Reading an antibody interface on elongation factor 1-beta, one substitution at a time

The target is elongation factor 1-beta from Candidatus Bathyarchaeota archaeon, possibly a single domain of it, from a family that helps recharge elongation factor 1A during protein synthesis. The binder is an antibody Fv, with a heavy chain (HC) and a light chain (LC). Every structure and every effect on binding described here was computed by a prediction model, and none was measured in a laboratory. Residues are numbered sequentially along each chain as shown.

Target sequence: MKERLVMVQLKIFPENNEVNLEKLKRDITSVLPQTMNIKKIVEEDLAYGYKVLKAFITMPEETEGGTTKLEEIISSVSGVTQVDVELVWRYEF

Starting design: VH: QVQLVQSGAEVKKPGASVKVSCKVSGYSVTSVIIHWVRQAPGKGLEWMGGFNILEGKTIYAQKFQGRVTMTEDTSTDTAYMELSSLRSEDTAVYYCATPGPRAKGQPWEFPWGQGTLVTVSS VL: QSVVTQPPSVSAAPGQKVTISCSGSSSNIGDNYVSWYQQLPGTAPKLLIYDNNKRQSGIPDRFSGSKSGTSATLGITGLQTGDEADYYCGTGGDSNYIWVFGGGTKLTVL

Folding the sequences together gives this model.
């Protein structure tokens, strides 16, 4: 059986508008296990110079803990205050 | 929840093109994967194409390669399938369908559009 | 290219059980999950079973699915006249096909 992946669409909230977003992206990339892969990460203006990251990350559908595991990993990164999973969709069906 | 509503029936002459629409509600069209499937009268379901997320591009069934184009308009949340160089064999009901997405903790849904009859006659 | 085969028709009386088979290869059914669709006359297909054996919400438990090797089976127990329809399996194809359907099976309830 092929391992089935899902795409997880998340918002990642920096703790303030002074967080270096390029460093934050690198730090997030470095903490992900080999089974979780960033496909796209973009900055979104939320208000008053504060930006959030919108990320699209693939992971095995059967990952223990589901998206909660991914949320915990990203939340552990210095400078991250909140992680919201917006959508999950099947990667191959 | 996702709903797919298709454009109305069309009658076309051989050699013309048809563009069937599939309006997505409940999510942005960019947040769902739309497949197109057709069914000739009295025949089975035939997959025409859909987006391959691993390759980041639309894959068309070989039978339709060169005649079919599948696009999206984000301003109206509508997907389109355009089939050119129509023949009488292209007379069929055309469906759009999707495997979701879903919000965290919600069940998967697999909606189909209601179908669009395209009749090709001289 | 991927080929997935179903019997053209099956029939049984109300209250009975039928099975509908779906046969393929390692590159389609063998490597992928199987779904089953019901199509009542004049309507769009409706998903019954996904992920080989999971019922979609609202589908009664007299519909069941299974997969073994390169074959899959839809089971229907307690047949009702309203079950008279066409049934299709669907699965992933090889690298050039995201999805393929079986040829369909007409169920007649006599």
């Amino acid at each position: 059986m092929k391992e089935r992946l899902v795409m997880v669409q998340l918002k990642i909230f920096p703790e303030n508008n002074e967080v270096n977003l390029e460093k934050l992206k690198r730090d997030i990339t470095s903490v992900l296990p080999q089974t979780m892969n960033i496909k796209k990460i973009v900055e979104e203006d939320l208000a008053y110079g504060y930006k959030v990251l919108k990320a699209f990350i693939t992971m095995p559908e059967e990952t223990e803990g589901g998206t909660t595991k991914l949320e915990e990993i990203i939340s552990s990164v210095s400078g991250v205050t909140q992680v919201d999973v917006e959508l999950v969709w099947r990667y191959e069906f | 929840q996702v709903q797919l509503v298709q454009s109305g029936a069309e009658v076309k002459k051989p050699g013309a093109s048809v563009k069937v629409s599939c309006k997505v509600s409940g999510y942005s069209v960019t947040s769902v994967i739309i497949h197109w499937v057709r069914q000739a009268p009295g025949k089975g379901l035939e997959w025409m194409g859909g987006f391959n997320i691993l390759e980041g591009k639309t894959i068309y069934a070989q039978k339709f390669q060169g005649r079919v184009t599948m696009t999206e308009d984000t301003s109206t949340d509508t997907a389109y399938m355009e089939l050119s160089s129509l023949r009488s064999e292209d007379t069929a009901v055309y469906y759009c369908a999707t495997p979701g997405p879903r919000a965290k903790g919600q069940p998967w849904e697999f909606p189909w559009g209601q179908g669009t009859l395209v009749t090709v006659s001289s | 290219q991927s080929v997935v085969t179903q019997p053209p028709s099956v029939s049984a009386a109300p209250g009975q059980k039928v099975t509908i088979s779906c046969s393929g290869s390692s590159s389609n059914i063998g490597d992928n999950y199987v779904s089953w669709y019901q199509q009542l006359p004049g309507t769009a297909p409706k998903l019954l079973i996904y992920d080989n054996n999971k019922r979609q919400s609202g589908i009664p438990d007299r519909f069941s699915g299974s997969k073994s090797g390169t074959s899959a089976t839809l089971g229907i127990t307690g047949l009702q006249t309203g079950d008279e329809a066409d049934y299709y399996c669907g699965t992933g194809g090889d690298s050039n096909y995201i999805w393929v359907f079986g040829g369909g099976t007409k169920l007649t309830v006599l």

The starting design sat mainly on the target's final stretch, from V85 to F93, with further contacts on K2, R4, M7 and E71. In the HC, Y27 lay against L87, H35 against F93, and I53 against M7, W89 and Y91, while L54 covered L5. The third HC loop did much of the work: P99 met F93, P101 met L87 and W89, R102 paired backbone to backbone with V88, K104 formed a salt bridge with E71, and W108 spread over V6, V88, W89 and R90. In the LC, D51 formed salt bridges with R4 and R90 despite having E61, another acid, nearby. D31 and Y33 covered the target's first residues, and W99 touched F93.

The first variant combined HC I53M with LC N32D and LC D51A. I53 was the residue resting on M7, W89 and Y91, N32 only grazed M1 and K2, and D51 held the two arginines. Following these substitutions, the complex was predicted to be less stable than the baseline's. M53 kept no steady contact and A51 merely brushed R4, although D32 gained a salt bridge with K2 and LC K54 gained one with E62. The likely reason is that the new charge pairs did not make up for the lost contacts, though the three changes cannot be separated.

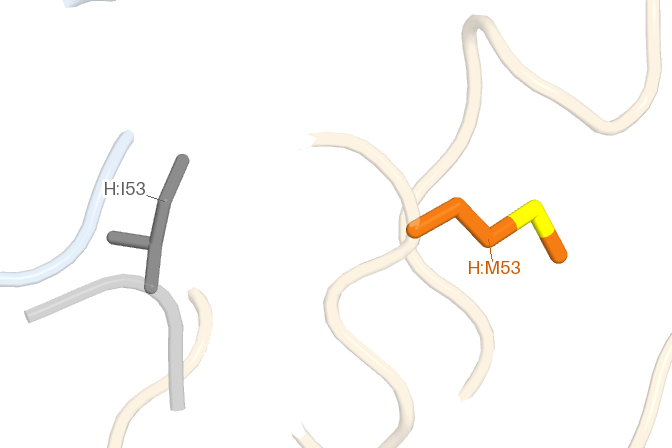
HC I53M, with the old side chain in gray and the new one in orange, the earlier binder laid onto the variant's pose; no target residue, which would be blue, is close enough to be drawn. In every panel, a dashed line is a polar contact in that particular model; the text counts only contacts that most of the models share.

Next came HC L54V + P99S + W108Q, again on the starting design. L54 had covered L5, P99 had touched F93, and W108 had spanned V6, V88, W89 and R90. The target was predicted to be bound worse than by the baseline. V54 made a backbone hydrogen bond to K39, and the side chain of S99 made one to the backbone of R90, but Q108 only grazed R90. K104 also lost its contact with V85. Losing a broad aromatic surface at 108 probably hurt, but the trio does not isolate it.

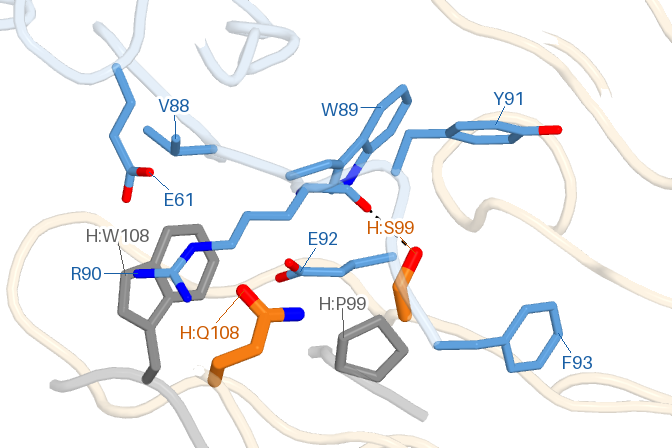
HC W108Q and P99S beside target residues E61, V88, W89, R90, Y91, E92 and F93.

The third variant was HC Y27R + I33Y + L54F. Y27 had rested on L87, I33 had lightly touched W89 and R90, and L54 had covered L5. Together the substitutions were predicted to reduce affinity. The new contacts looked respectable: Y33 lay on W89, F54 reached M7, T58 and Y91, and HC F110 met R90. R27, however, scarcely touched L87. A charged side chain beside a greasy leucine is one possible cost, but the contacts alone do not explain the drop.

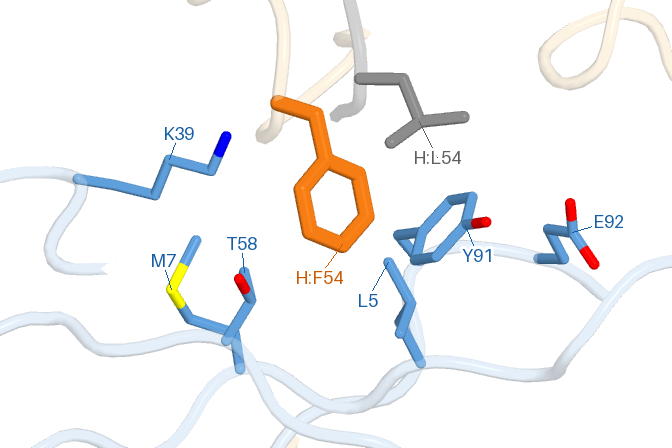
HC L54F beside target residues L5, M7, K39, T58, Y91 and E92.

HC S31D was tested alone. S31 had only light contact with Q9, L87 and W89. A quick pass suggested the change was binding-neutral, by prediction. D31 lay against W89 and its backbone hydrogen-bonded to W89. Since that bond comes from the backbone, the new acid itself may have added little.

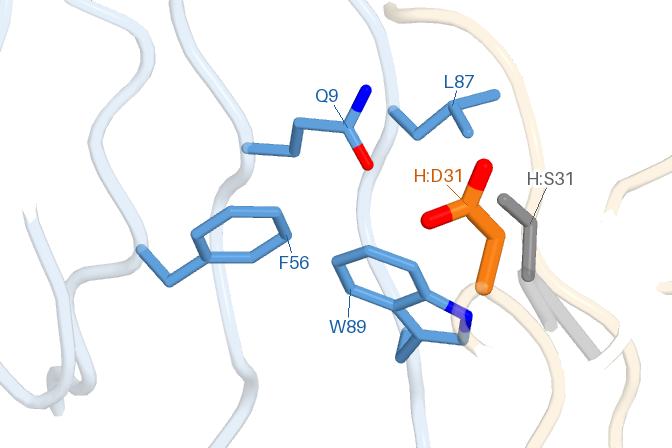
HC S31D beside target residues Q9, F56, L87 and W89.

HC I33Y + L54F + W108E revisited three positions: I33 with its faint touch on W89 and R90, L54 on L5, and W108 across V6, V88, W89 and R90. With these in place, the binder was predicted to grip the target far more loosely than the baseline did. The model did not settle on a reliable pose, so no new contacts can be read. One plausible problem is the acid at 108, which gives up the aromatic surface and places negative charge in a region that includes E61.

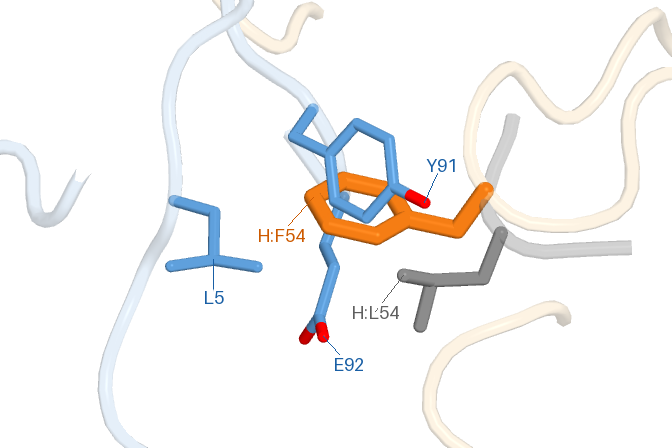
HC L54F, with the variant laid onto the earlier design's pose, beside target residues L5, Y91 and E92.

LC Y33W exchanged one large aromatic for another. Y33 had covered M1 and R4. The predicted binding outlook was neutral. W33 kept both contacts and added K2, so the similar aromatic character probably preserved what mattered here.

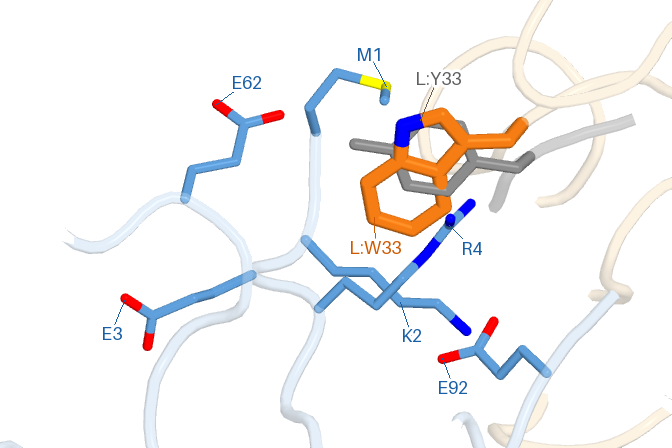
LC Y33W beside target residues M1, K2, E3, R4, E62 and E92.

HC Y27I + L54E + P99K changed three contact residues: Y27 on L87, L54 on L5, and P99 on F93. Following the substitutions, the complex was predicted to be far less stable than the baseline's. Again the model gave no dependable pose. Putting charges where L54 and P99 had met hydrophobic residues may have been costly, but the share of each change is unknown.

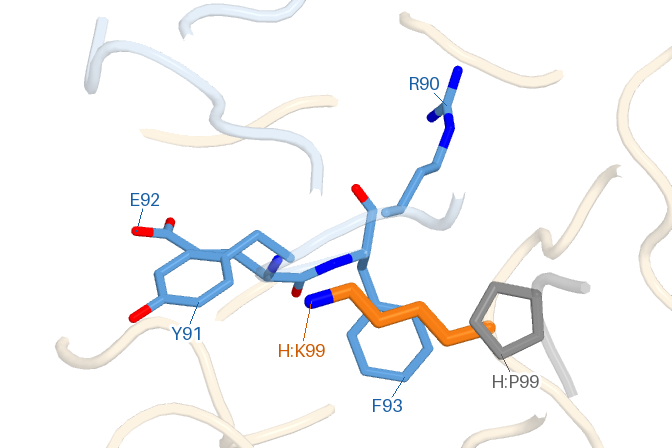
HC P99K, with the variant laid onto the earlier design's pose, beside target residues R90, Y91, E92 and F93.

HC H35P + I53V went in with LC D51G. H35 had touched F93, I53 had met M7, W89 and Y91, and D51 had paired with R4 and R90. The target was predicted to be bound worse than by the baseline. P35 still met F93, V53 kept M7 and Y91 but not W89, and HC V32, V37 and W47 picked up contacts with W89 or F93. G51 only skimmed R4. The loss of the acid's charge pairs is a likely contributor, though not an isolated one.

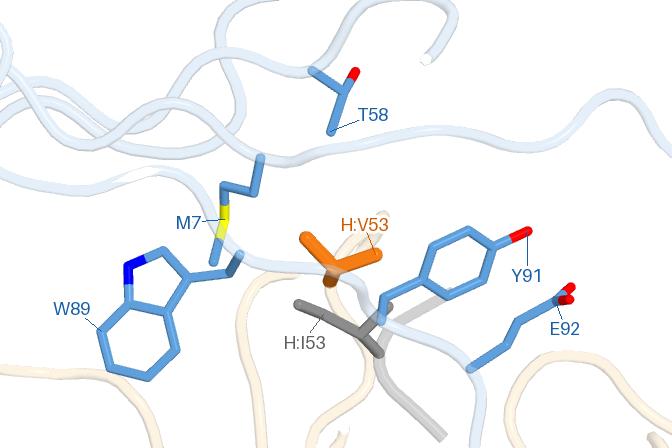
HC I53V beside target residues M7, T58, W89, Y91 and E92.

HC W108F tested position 108 alone, replacing the tryptophan that spanned V6, V88, W89 and R90. The substitution was predicted to reduce affinity by a large margin, with no trustworthy pose to inspect. Phenylalanine is aromatic but smaller, and it lacks tryptophan's polar N–H group, so aromaticity by itself seems not to have been enough.

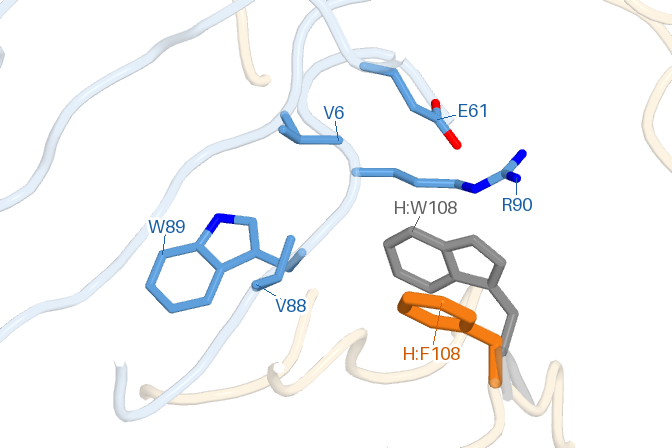
HC W108F, with the variant laid onto the earlier design's pose, beside target residues V6, E61, V88, W89 and R90.

HC L54S + R102E + W108Q altered L54 on L5, R102 in its backbone pairing with V88, and W108 on its four-residue patch. On a quick pass the combination seemed to hurt binding, according to the prediction. R102E kept the backbone pairing, S54 made a backbone hydrogen bond to K39, and HC V32 gained W89. But Q108 met only R90, and K104 let go of V85. The smaller, non-aromatic side chain at 108 may explain part of the loss.

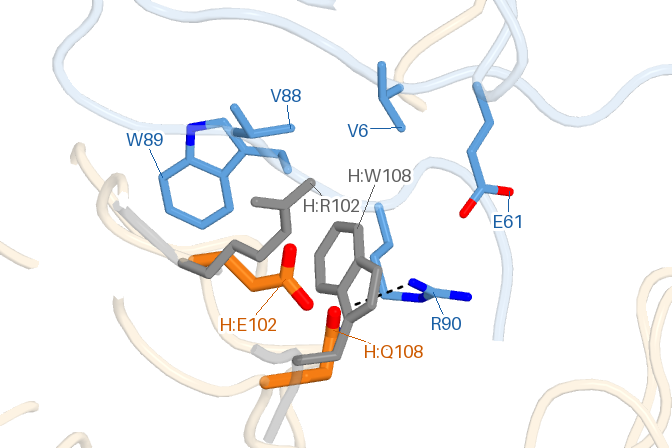
HC W108Q and R102E beside target residues V6, E61, V88, W89 and R90.

LC D51H replaced the acid that paired with R4 and R90. Once it was made, the binder was predicted to grip the target far more loosely than the baseline did. The pose was too uncertain to read. Histidine cannot supply the negative charge those arginines had been paired with, which probably accounts for much of the loss.

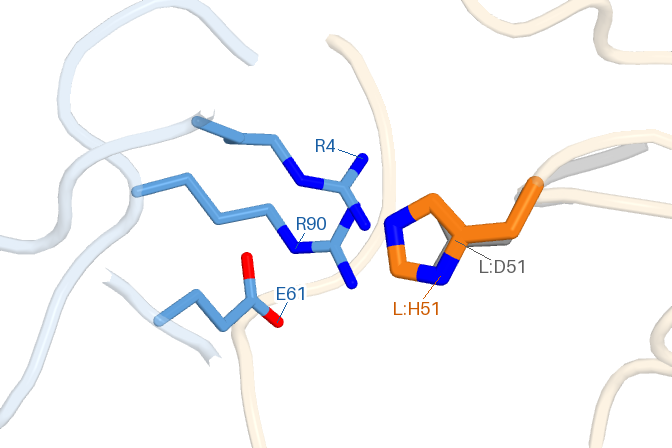
LC D51H, with the variant laid onto the earlier design's pose, beside target residues R4, E61 and R90.

HC G56K changed a glycine that had no steady contact with the target. Its predicted binding outlook was positive, better than the baseline, so G56K was carried forward. K56 itself touched nothing steadily. Nearby, L54 moved onto M7 and F56, and E55 gained a hydrogen bond to Y91, while I53 lost M7 and Y91. An indirect effect on the loop is possible, but the contacts do not clearly explain the gain.

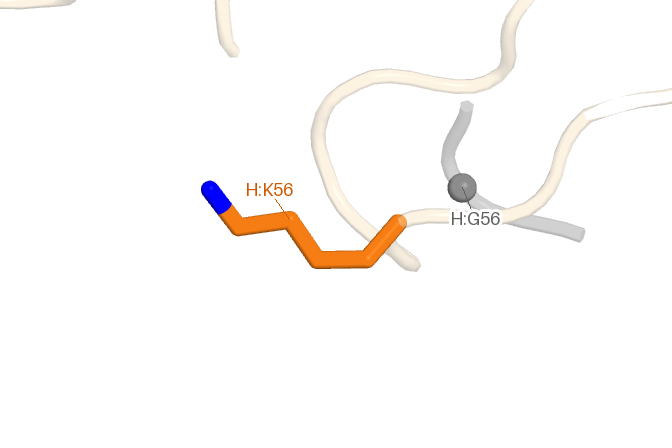
HC G56K, with no target residue close enough to be drawn.

On this new baseline came HC P99S + W108Y + F110Y. P99 now lay against R90, Y91, E92 and F93, W108 covered V6, V88, W89 and R90, and F110 grazed R90 and F93. Following the substitutions, the complex was predicted to be more stable than the baseline's, and all three were carried forward. S99 hydrogen-bonded to E92, Y108 to E61 and Y110 to R90, with Y108 still resting on W89 and R90. Elsewhere in the HC, H35 bonded to E92, N52 to the backbone of F93, and K57 to Y91. Some contacts were lost, including the LC's D31 with K2 and Y33 with M1. Added polar groups that suit a polar, charged rim are the likely reason, but no single change can take the credit.

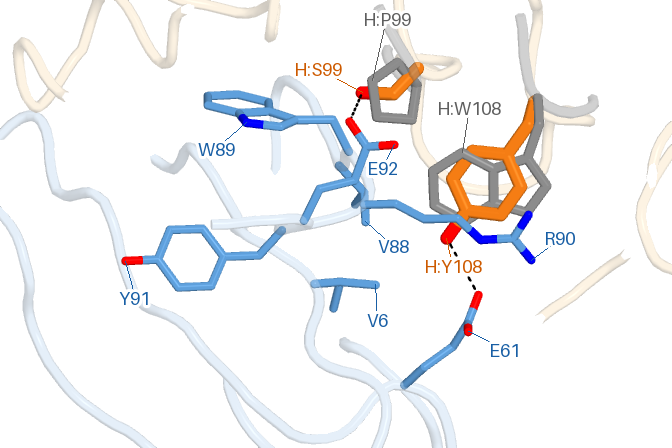
HC W108Y and P99S beside target residues V6, E61, V88, W89, R90, Y91 and E92.

HC S31N returned to position 31, where S31 now hydrogen-bonded to Q9 and lay on W89. The target was predicted to be bound about as well as by the baseline. N31 kept both contacts and added L87, and LC I98 gained F93, but LC Y97 lost E92 and F93 and LC D31 lost its backbone bond to R4. These gains and losses may roughly cancel.

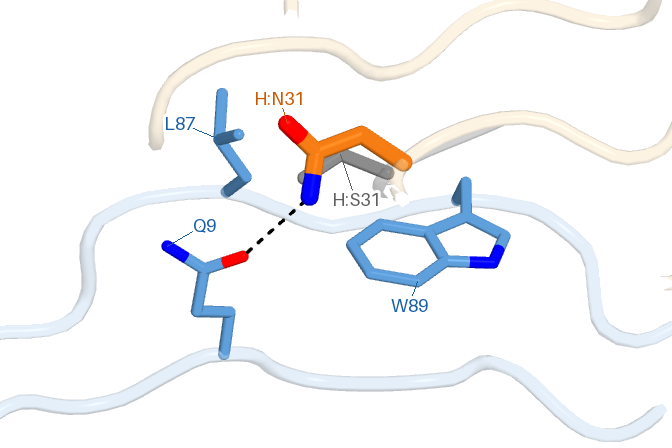
HC S31N beside target residues Q9, L87 and W89.

LC D94G removed an acid that had no steady contact with the target. It was predicted to leave affinity essentially unaltered. G94 just grazed R4 and E92, while LC Y33 gained hydrogen bonds to E61 and R90, and LC K67 came near the like-charged R4. With no steady contact to lose at 94, a small effect is unsurprising.

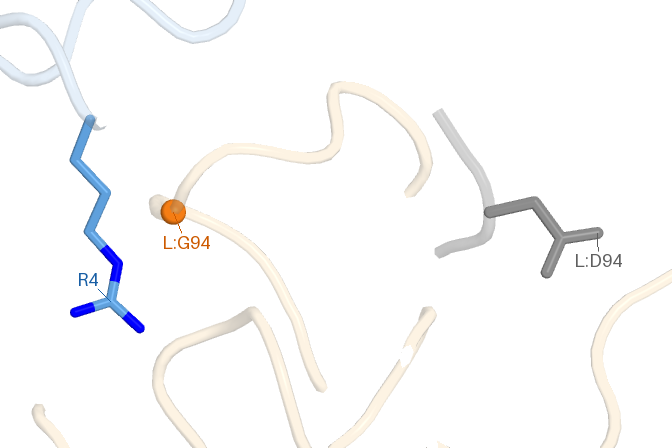
LC D94G, with the earlier binder laid onto the variant's pose, beside target residue R4.

The best design overall was therefore the starting antibody with HC G56K, P99S, W108Y and F110Y, predicted to bind far better than the start, in a confidently modelled pose.

Final design: VH: QVQLVQSGAEVKKPGASVKVSCKVSGYSVTSVIIHWVRQAPGKGLEWMGGFNILEKKTIYAQKFQGRVTMTEDTSTDTAYMELSSLRSEDTAVYYCATSGPRAKGQPYEYPWGQGTLVTVSS VL: QSVVTQPPSVSAAPGQKVTISCSGSSSNIGDNYVSWYQQLPGTAPKLLIYDNNKRQSGIPDRFSGSKSGTSATLGITGLQTGDEADYYCGTGGDSNYIWVFGGGTKLTVL

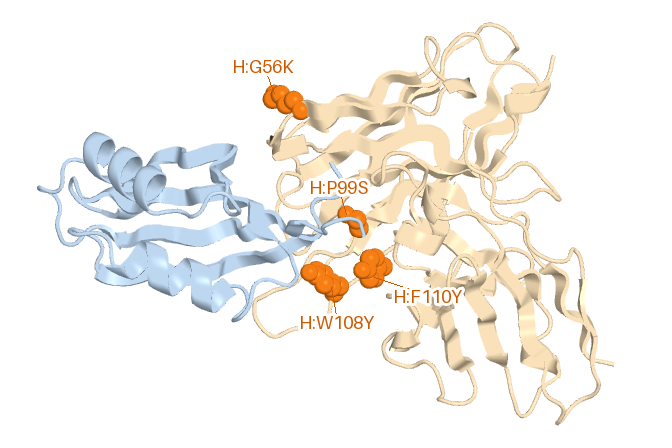
The whole final complex, with the target in pale blue, the binder in pale orange, and the side chains that differ from the start as orange spheres.

What does this target want from a binder? The predictions favor a surface that covers W89 through F93 with aromatic and hydrophobic side chains while also offering hydrogen bonds to E61, R90, Y91 and E92. HC 108 is the most telling position. Tryptophan worked, and tyrosine did well alongside P99S and F110Y. Phenylalanine alone failed badly by prediction, and glutamine or glutamate appeared only in weaker combinations. A large aromatic with a polar group looks the safest choice.

LC 51 should stay acidic to pair with R90, and in the starting pose R4 as well: histidine alone was predicted to be very costly, and alanine and glycine appeared only in weaker combinations. At HC 54, leucine looks best kept, since valine, serine, phenylalanine and glutamate all came in losing sets, though none was tested alone. Serine at HC 99 depends on its company, having appeared in both a weaker and a stronger set, while lysine there came only in a much weaker one. HC 31 and LC 33 tolerated the similar or polar replacements tried, and LC 94 tolerated glycine. Lysine at HC 56 is favored, though for reasons the contacts leave open. What the predictions advise against most clearly is giving up the polar aromatic at HC 108 or the acid at LC 51.